# Side-chain replacements in a minibinder against an ester cyclase

The target is an ester cyclase from a Chloroflexota bacterium.

Target sequence: MISKEAMHRVILEHVQAENDNARERVLATYSRHSPVFDDVPSGARYTGGDEIVNNYRHLWDGFPALKREITRWTFGDDSVVIELTLSGKHVGMNRGVPASGRQLELRVIAHFQFDDEGRIQQETAYYDALTFTRQLGIARDTAPTARH

Starting binder: MLDLEKYSKEELKKLYDSFVESQYQDFLEENDIDPKSDDYTELELYNKFMAFAFERFQDFLDDNGADADDFYILSGGNIGDFSLEDFLKMAVKA

Structure prediction before any mutation:
């Protein structure tokens, strides 16, 4: 059974590698056996190292200085949940959406499930998609209080 | 009105890419761009074009009672595949 200390170390390296745009270091924290990144709000699910790395490439094309800051930790027996802030400026093409020059400031919850070798078998991300699309100007929000 | 839920993800991407391609002549005209000038690099021109076309696409969706954030989500966060290479090929044919 993986220890809390080992899970903590892996997630710290995972997030640091993401902040360094170091795709090989990020991939090294994932399982060698069909790792998964599940982006729930977009409905996109990436399976295998190649798809996961390609998703990071697209993400960093659009947001080359994207930063994650962990704000809370919750540990299970073989899982971790982190709360984090995701921030960066949209300065490049992102999957058909041209650079907006807008600042992304997003609160994210990420659930990590570990394999028997102490690597991330699956990461599942949750965030508010409406906040995301409004911040990037995909949704042109001129009347946000209508929902109150 | 346009019902985005009737389309597959691939059909939504084709809708976007076809719309983008249709905007080239308007882009040149409204921005007074001479495609043969050296005022912009190919990448700069492509990025300007994509920004123009994207804003026009948001207007198109609005005009047809569709929501651009719904389009983005239903497409799986990948709204289109129109590349710099596609842009350059299109610009030669125009």
């Amino acid at each position: 059974m993986i220890s809390k200390e080992a899970m903590h170390r892996v997630i710290l390296e995972h997030v640091q590698a993401e902040n360094d745009n170091a795709r090989e270091r990020v991939l090294a924290t994932y399982s060698r056996h069909s790792p998964v990144f599940d982006d729930v709000p977009s409905g996109a699910r990436y399976t295998g190292g190649d798809e996961i790395v390609n998703n990071y490439r697209h993400l960093w094309d659009g947001f080359p200085a994207l930063k994650r800051e962990i704000t809370r930790w919750t540990f299970g027996d073989d899982s971790v949940v982190i709360e984090l802030t995701l921030s960066g400026k949209h300065v490049g093409m992102n999957r058909g959406v041209p650079a907006s020059g807008r600042q992304l400031e997003l609160r994210v919850i990420a659930h990590f499930q570990f394999d028997d070798e102490g690597r991330i078998q699956q990461e599942t991300a949750y965030y508010d998609a409406l906040t995301f699309t409004r911040q990037l100007g995909i949704a042109r929000d001129t009347a946000p209080t209508a929902r109150h | 009105m346009l019902d985005l839920e009737k389309y597959s993800k691939e059909e939504l991407k084709k809708l976007y890419d076809s719309f983008v391609e249709s905007q080239y002549q308007d882009f040149l005209e409204e921005n007074d761009i001479d495609p043969k000038s050296d005022d912009y690099t190919e990448l700069e021109l492509y990025n300007k074009f994509m920004a123009f076309a994207f804003e026009r696409f948001q207007d198109f969706l609005d005009d047809n009672g569709a929501d651009a954030d719904d389009f983005y989500i239903l497409s799986g966060g990948n709204i289109g595949d129109f590349s710099l290479e596609d842009f350059l090929k299109m610009a030669v044919k125009a």

All structures and binding changes described here are computational predictions, not experimental observations.

## 1. Design with Q58M and I79F

Binder Q58 hydrogen-bonds with target G137, I138 and R140, while I79 rests on target G96 and V97 and forms a backbone hydrogen bond with R95. Replacing both is expected to reduce affinity relative to the start. F79 keeps those contacts and adds I138, but M58 only packs against I138, and the binder's D62 loses its salt bridge to R140. The lost polar contacts are the likely cost.

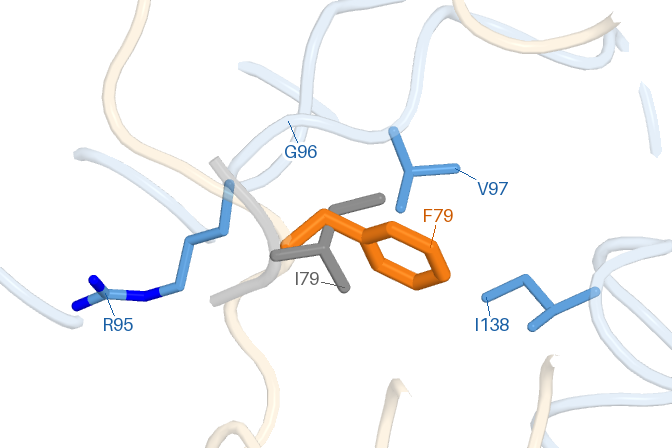
I79F near target R95, G96, V97 and I138, with the old side chain gray, the new one orange and target residues blue. Throughout, dashed lines are the polar contacts of just the one model drawn; the text follows the consensus of the predictions, so the two can differ.

## 2. Design with Q58N and I79F

The same starting residues change, with Q58 now becoming a shorter amide. This design is also predicted to bind worse. F79 again reaches target I138, while N58 touches R140 without hydrogen bonding. Asparagine probably cannot span the distance to the target backbone.

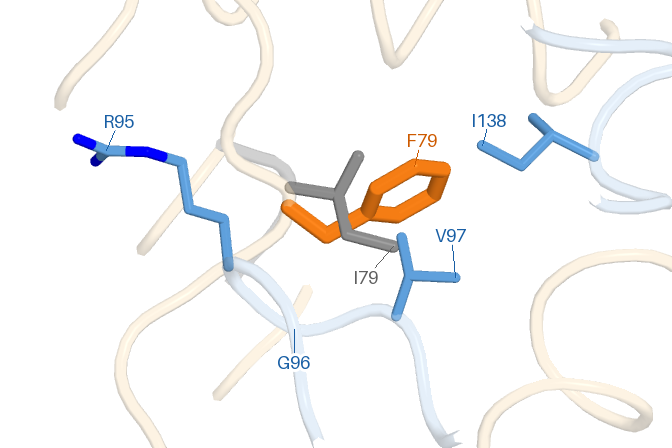
I79F beside target R95, G96, V97 and I138.

## 3. Design with F54I, E55R and N78T

Binder F54 lies against target V97, P98 and I138, E55 grazes R140, and N78 leans on R95. Affinity is expected to fall sharply, and no reliable bound arrangement emerges. Losing the aromatic ring or placing a positive charge near R140 could each contribute.

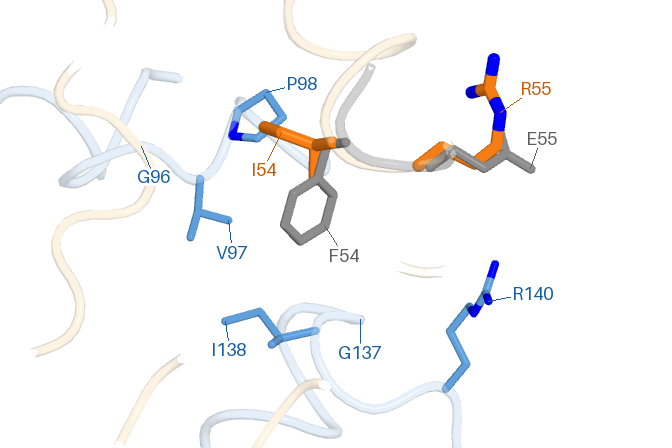
F54I and E55R laid onto the earlier design's pose, near target V97, P98, I138 and R140.

## 4. Design with D69Y and Y72W

In the binder's third helix, D69 touches target T133 and A139, and Y72 contacts V97, F132, T133 and I138. The pair of replacements is expected to enhance affinity, making this the best design so far. Y69 extends to A129 and L130, while W72 gains S42 and gives up V97. Larger aromatic groups plausibly cover this mostly nonpolar surface better, although their contributions cannot be separated.

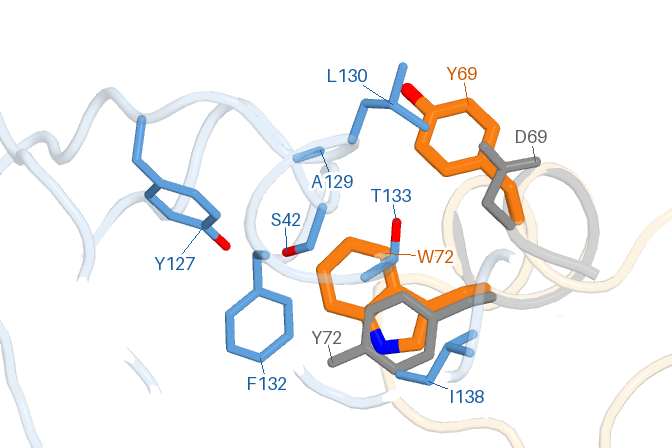
D69Y and Y72W against target S42, A129, L130, F132, T133 and I138.

## 5. Design with F54I and D62N

In the best design so far, F54 contacts target P98 and I138, and D62 forms a salt bridge with R140. The variant is predicted to bind much worse and cannot be placed on the target with confidence. F54I is common to both such results, suggesting that the ring matters, though D62N also removes a complementary charge.

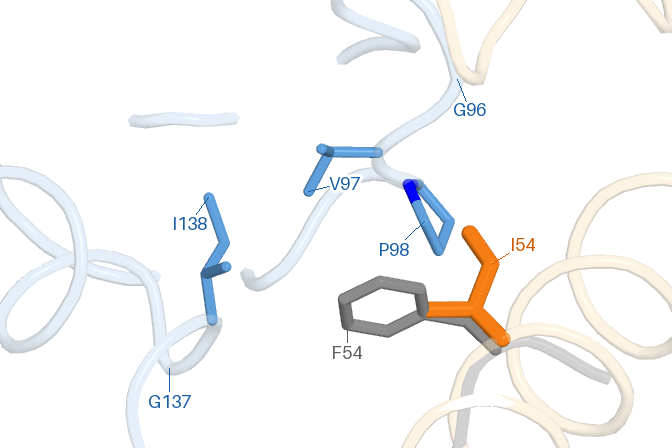
F54I laid onto the earlier design's pose, near target V97, P98 and I138.

## 6. Design with A68L and Y69P

Binder A68 touches target I138, and Y69 covers A129, L130, T133 and A139. These replacements are expected to reduce affinity. L68 finds no new partner, and P69 reaches only I138 and A139. Proline probably leaves the target helix uncovered and may also disturb the binder's own helix.

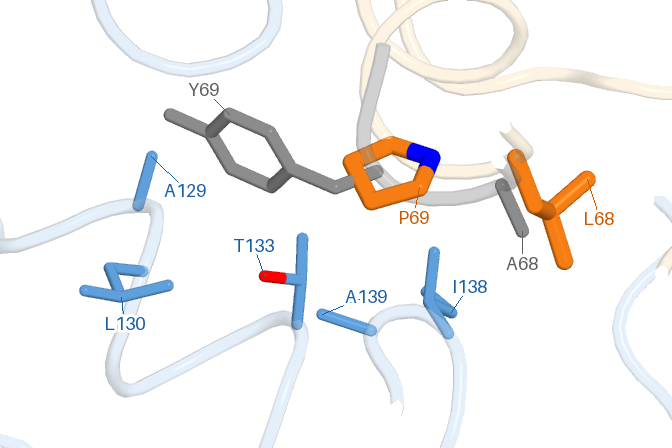
A68L and Y69P near target A129, L130, T133, I138 and A139.

## 7. Design with A51T, D62E and I79F

Binder A51 barely reaches target P98, D62 pairs with R140, and I79 sits along R95, G96 and V97. The combination is predicted to bind better and becomes the best design so far, retaining Y69 and W72.

T51 remains peripheral, E62 preserves the salt bridge, and F79 adds I138. Elsewhere, binder Q58 gains a hydrogen bond to R140, and W72 reaches P41 and A129. No single replacement can be credited, but the result suggests that the losses in designs 1 and 2 came from changing Q58.

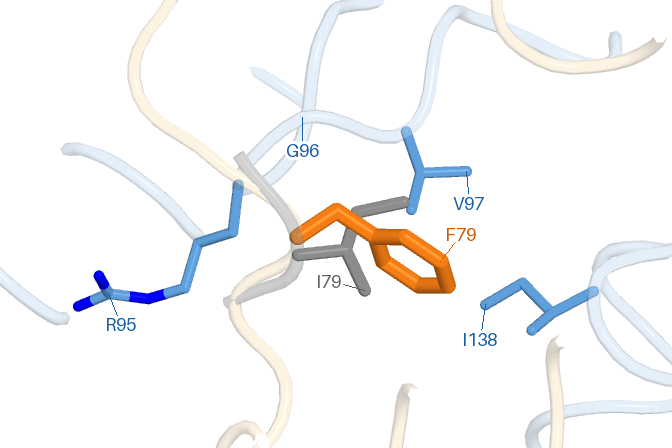
I79F alongside target R95, G96, V97 and I138.

## 8. Design with M50I, Y69L and G76V

Binder M50 contacts target M93 and P98, Y69 spreads over A129, L130, T133 and A139, and G76 skims S42, A44 and Y46. Predicted binding is worse. I50 loses P98 and L69 keeps only T133. V76 meets G43 and A44, but the hydrogen bond from binder K9 to G43 disappears. Reduced nonpolar coverage is a plausible cause.

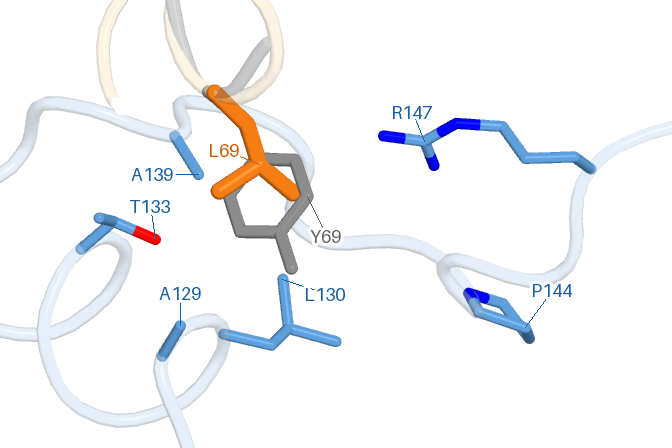
Y69L near target A129, L130, T133 and A139.

## 9. Design with L4A, W72T and F79V

Binder L4 has no persistent target contact. W72 spans target P41, S42, A129, F132, T133 and I138, while F79 lies by R95, G96, V97 and I138. The replacements are expected to reduce affinity greatly, and the binding mode becomes uncertain. Shrinking both aromatic residues probably removes too much packing surface.

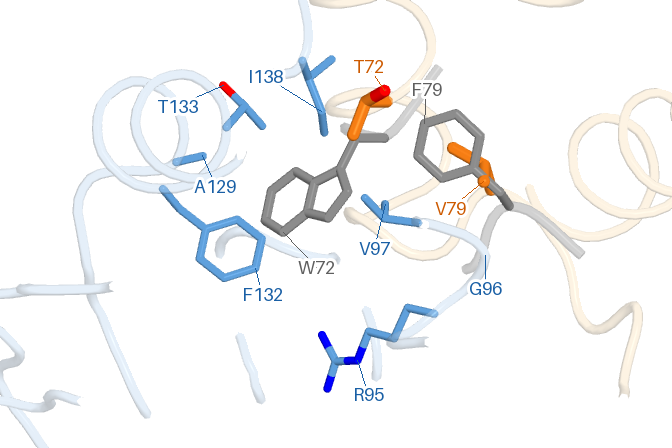
W72T and F79V near target G96, V97, F132, T133 and I138.

## 10. Design with E5Q and G65S

Neither E5 nor G65, both in binder loops, contacts the target consistently. Predicted affinity is essentially unchanged, so the replacements are not kept. Q5 and S65 also lack steady contacts, which probably explains the tolerance.

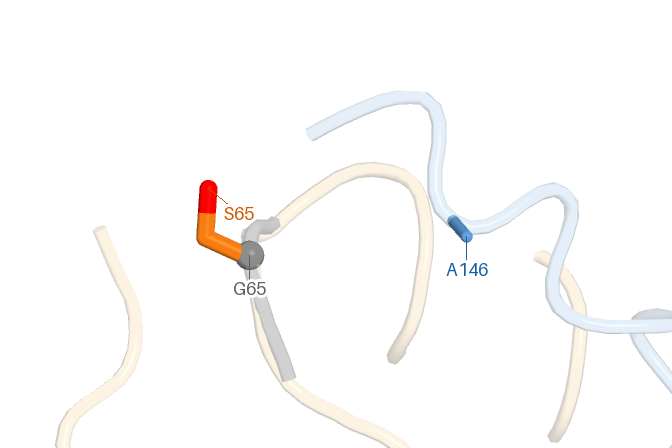
G65S with target A146.

## 11. Design with E62D and W72L

Binder E62 pairs with target R140, and W72 bridges the P41–S42 region and the surface around F132. This design is predicted to bind far worse. D62 keeps the salt bridge, but L72 only brushes S42 and I138. Binder Q58 also loses R140, and K9 loses G43. Since D62 served in earlier designs, the missing tryptophan is the likelier cause.

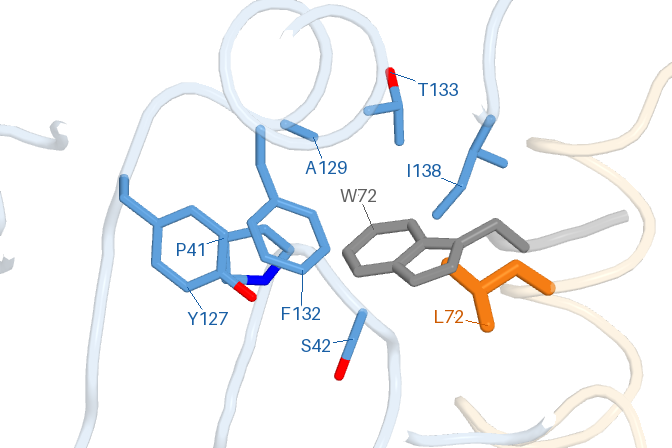
W72L among target P41, S42, A129, F132, T133 and I138.

## 12. Design with Q58M and W72Y

Binder Q58 hydrogen-bonds to target G137, I138 and R140, and W72 extends from I138 across to P41. A large drop in affinity is expected. M58 merely packs against I138, while Y72 retains F132, T133 and I138 but misses P41, S42 and A129. Lost hydrogen bonds and a smaller ring probably both contribute.

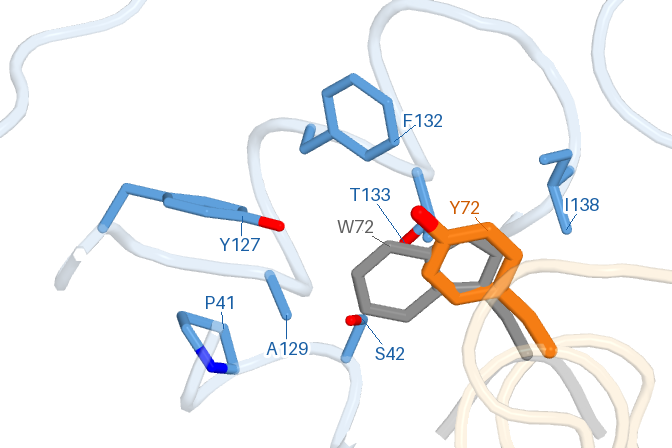
W72Y among target P41, S42, A129, F132, T133 and I138.

## 13. Design with D17N, Y46F and I73L

Binder D17 makes no lasting target contact, Y46 rests on target M93, and I73 grazes P41, S42 and A129. Predicted binding stays about the same, and design 7 remains the best design so far. The new residues reproduce the old contacts, suggesting that the hydroxyl of Y46 is dispensable.

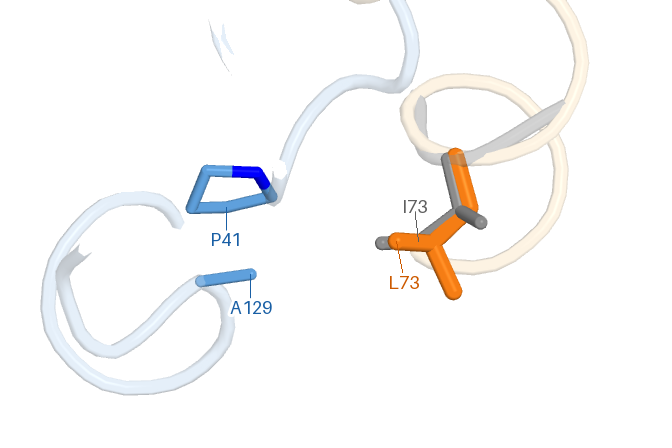
I73L near target P41 and A129.

## 14. Design with K9L, W72H and G80W

Binder K9 hydrogen-bonds to the backbone of target G43, W72 covers the patch around F132, and G80 lies just within reach of R95 and G96. The variant is predicted to bind much worse, with no dependable placement on the target. Leucine cannot make the lysine's bond, histidine is smaller and more polar than tryptophan, and W80 may crowd the target loop. Any of these could be responsible.

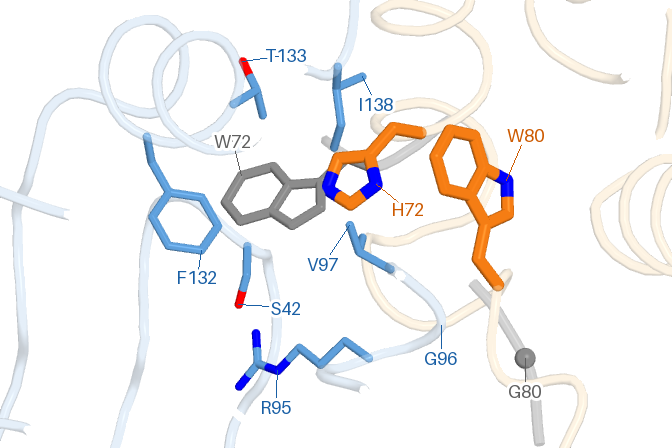
W72H and G80W near target S42, R95, G96, F132, T133 and I138.

## 15. Design with Y46I and A68L

Binder Y46 packs against target M93, and A68 against I138. Replacing them is expected to reduce affinity. I46 loses M93. L68 still touches I138, but binder F54 no longer does, and Q58 loses its hydrogen bonds to G137 and I138. The bulkier leucine may displace this target loop, although it is never tested alone.

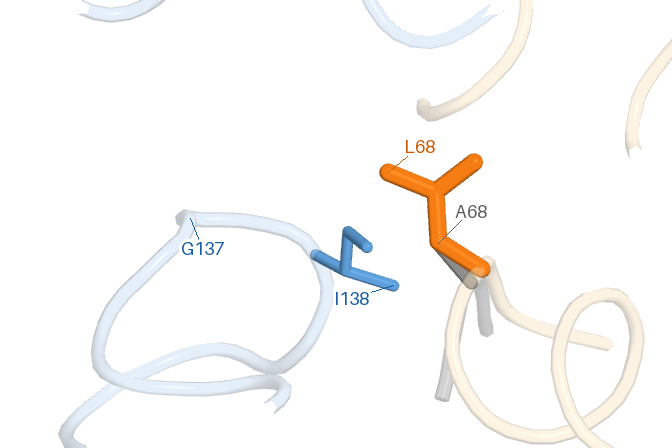
A68L beside target G137 and I138.

## Final design and target preferences

Design 7 is the best overall, carrying A51T, D62E, D69Y, Y72W and I79F. It has a confidently modelled interface and is predicted to bind far better than the start.

Final binder: MLDLEKYSKEELKKLYDSFVESQYQDFLEENDIDPKSDDYTELELYNKFMTFAFERFQDFLEDNGADAYDFWILSGGNFGDFSLEDFLKMAVKA

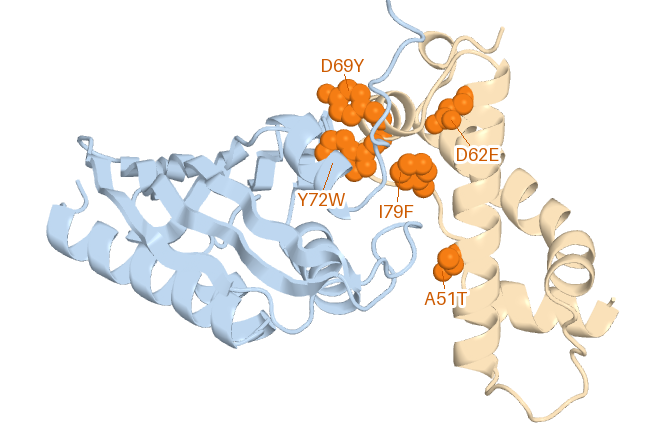
The final complex, with the target pale blue, the binder pale orange and side chains that differ from the start as orange spheres.

The predictions favor large aromatic side chains over the target's mostly nonpolar surface: binder W72 between P41 and F132, Y69 over A129, L130 and T133, and F54 and F79 against V97 and I138. Binder M50 and either tyrosine or phenylalanine at position 46 cover target M93.

The favored polar contacts are binder Q58 with the G137–I138 backbone and R140, and acidic residues at 59 and 62 with R140. Binder K9 and Y16 bond to the backbones of target G43 and G96, and the backbone of F79 pairs with R95.

The predictions argue against shrinking the aromatic residues, especially W72, replacing Q58, putting proline at 69, enlarging A68, or shifting the charge near target R140 toward positive. Every design changes several residues at once, so these individual preferences remain inferences.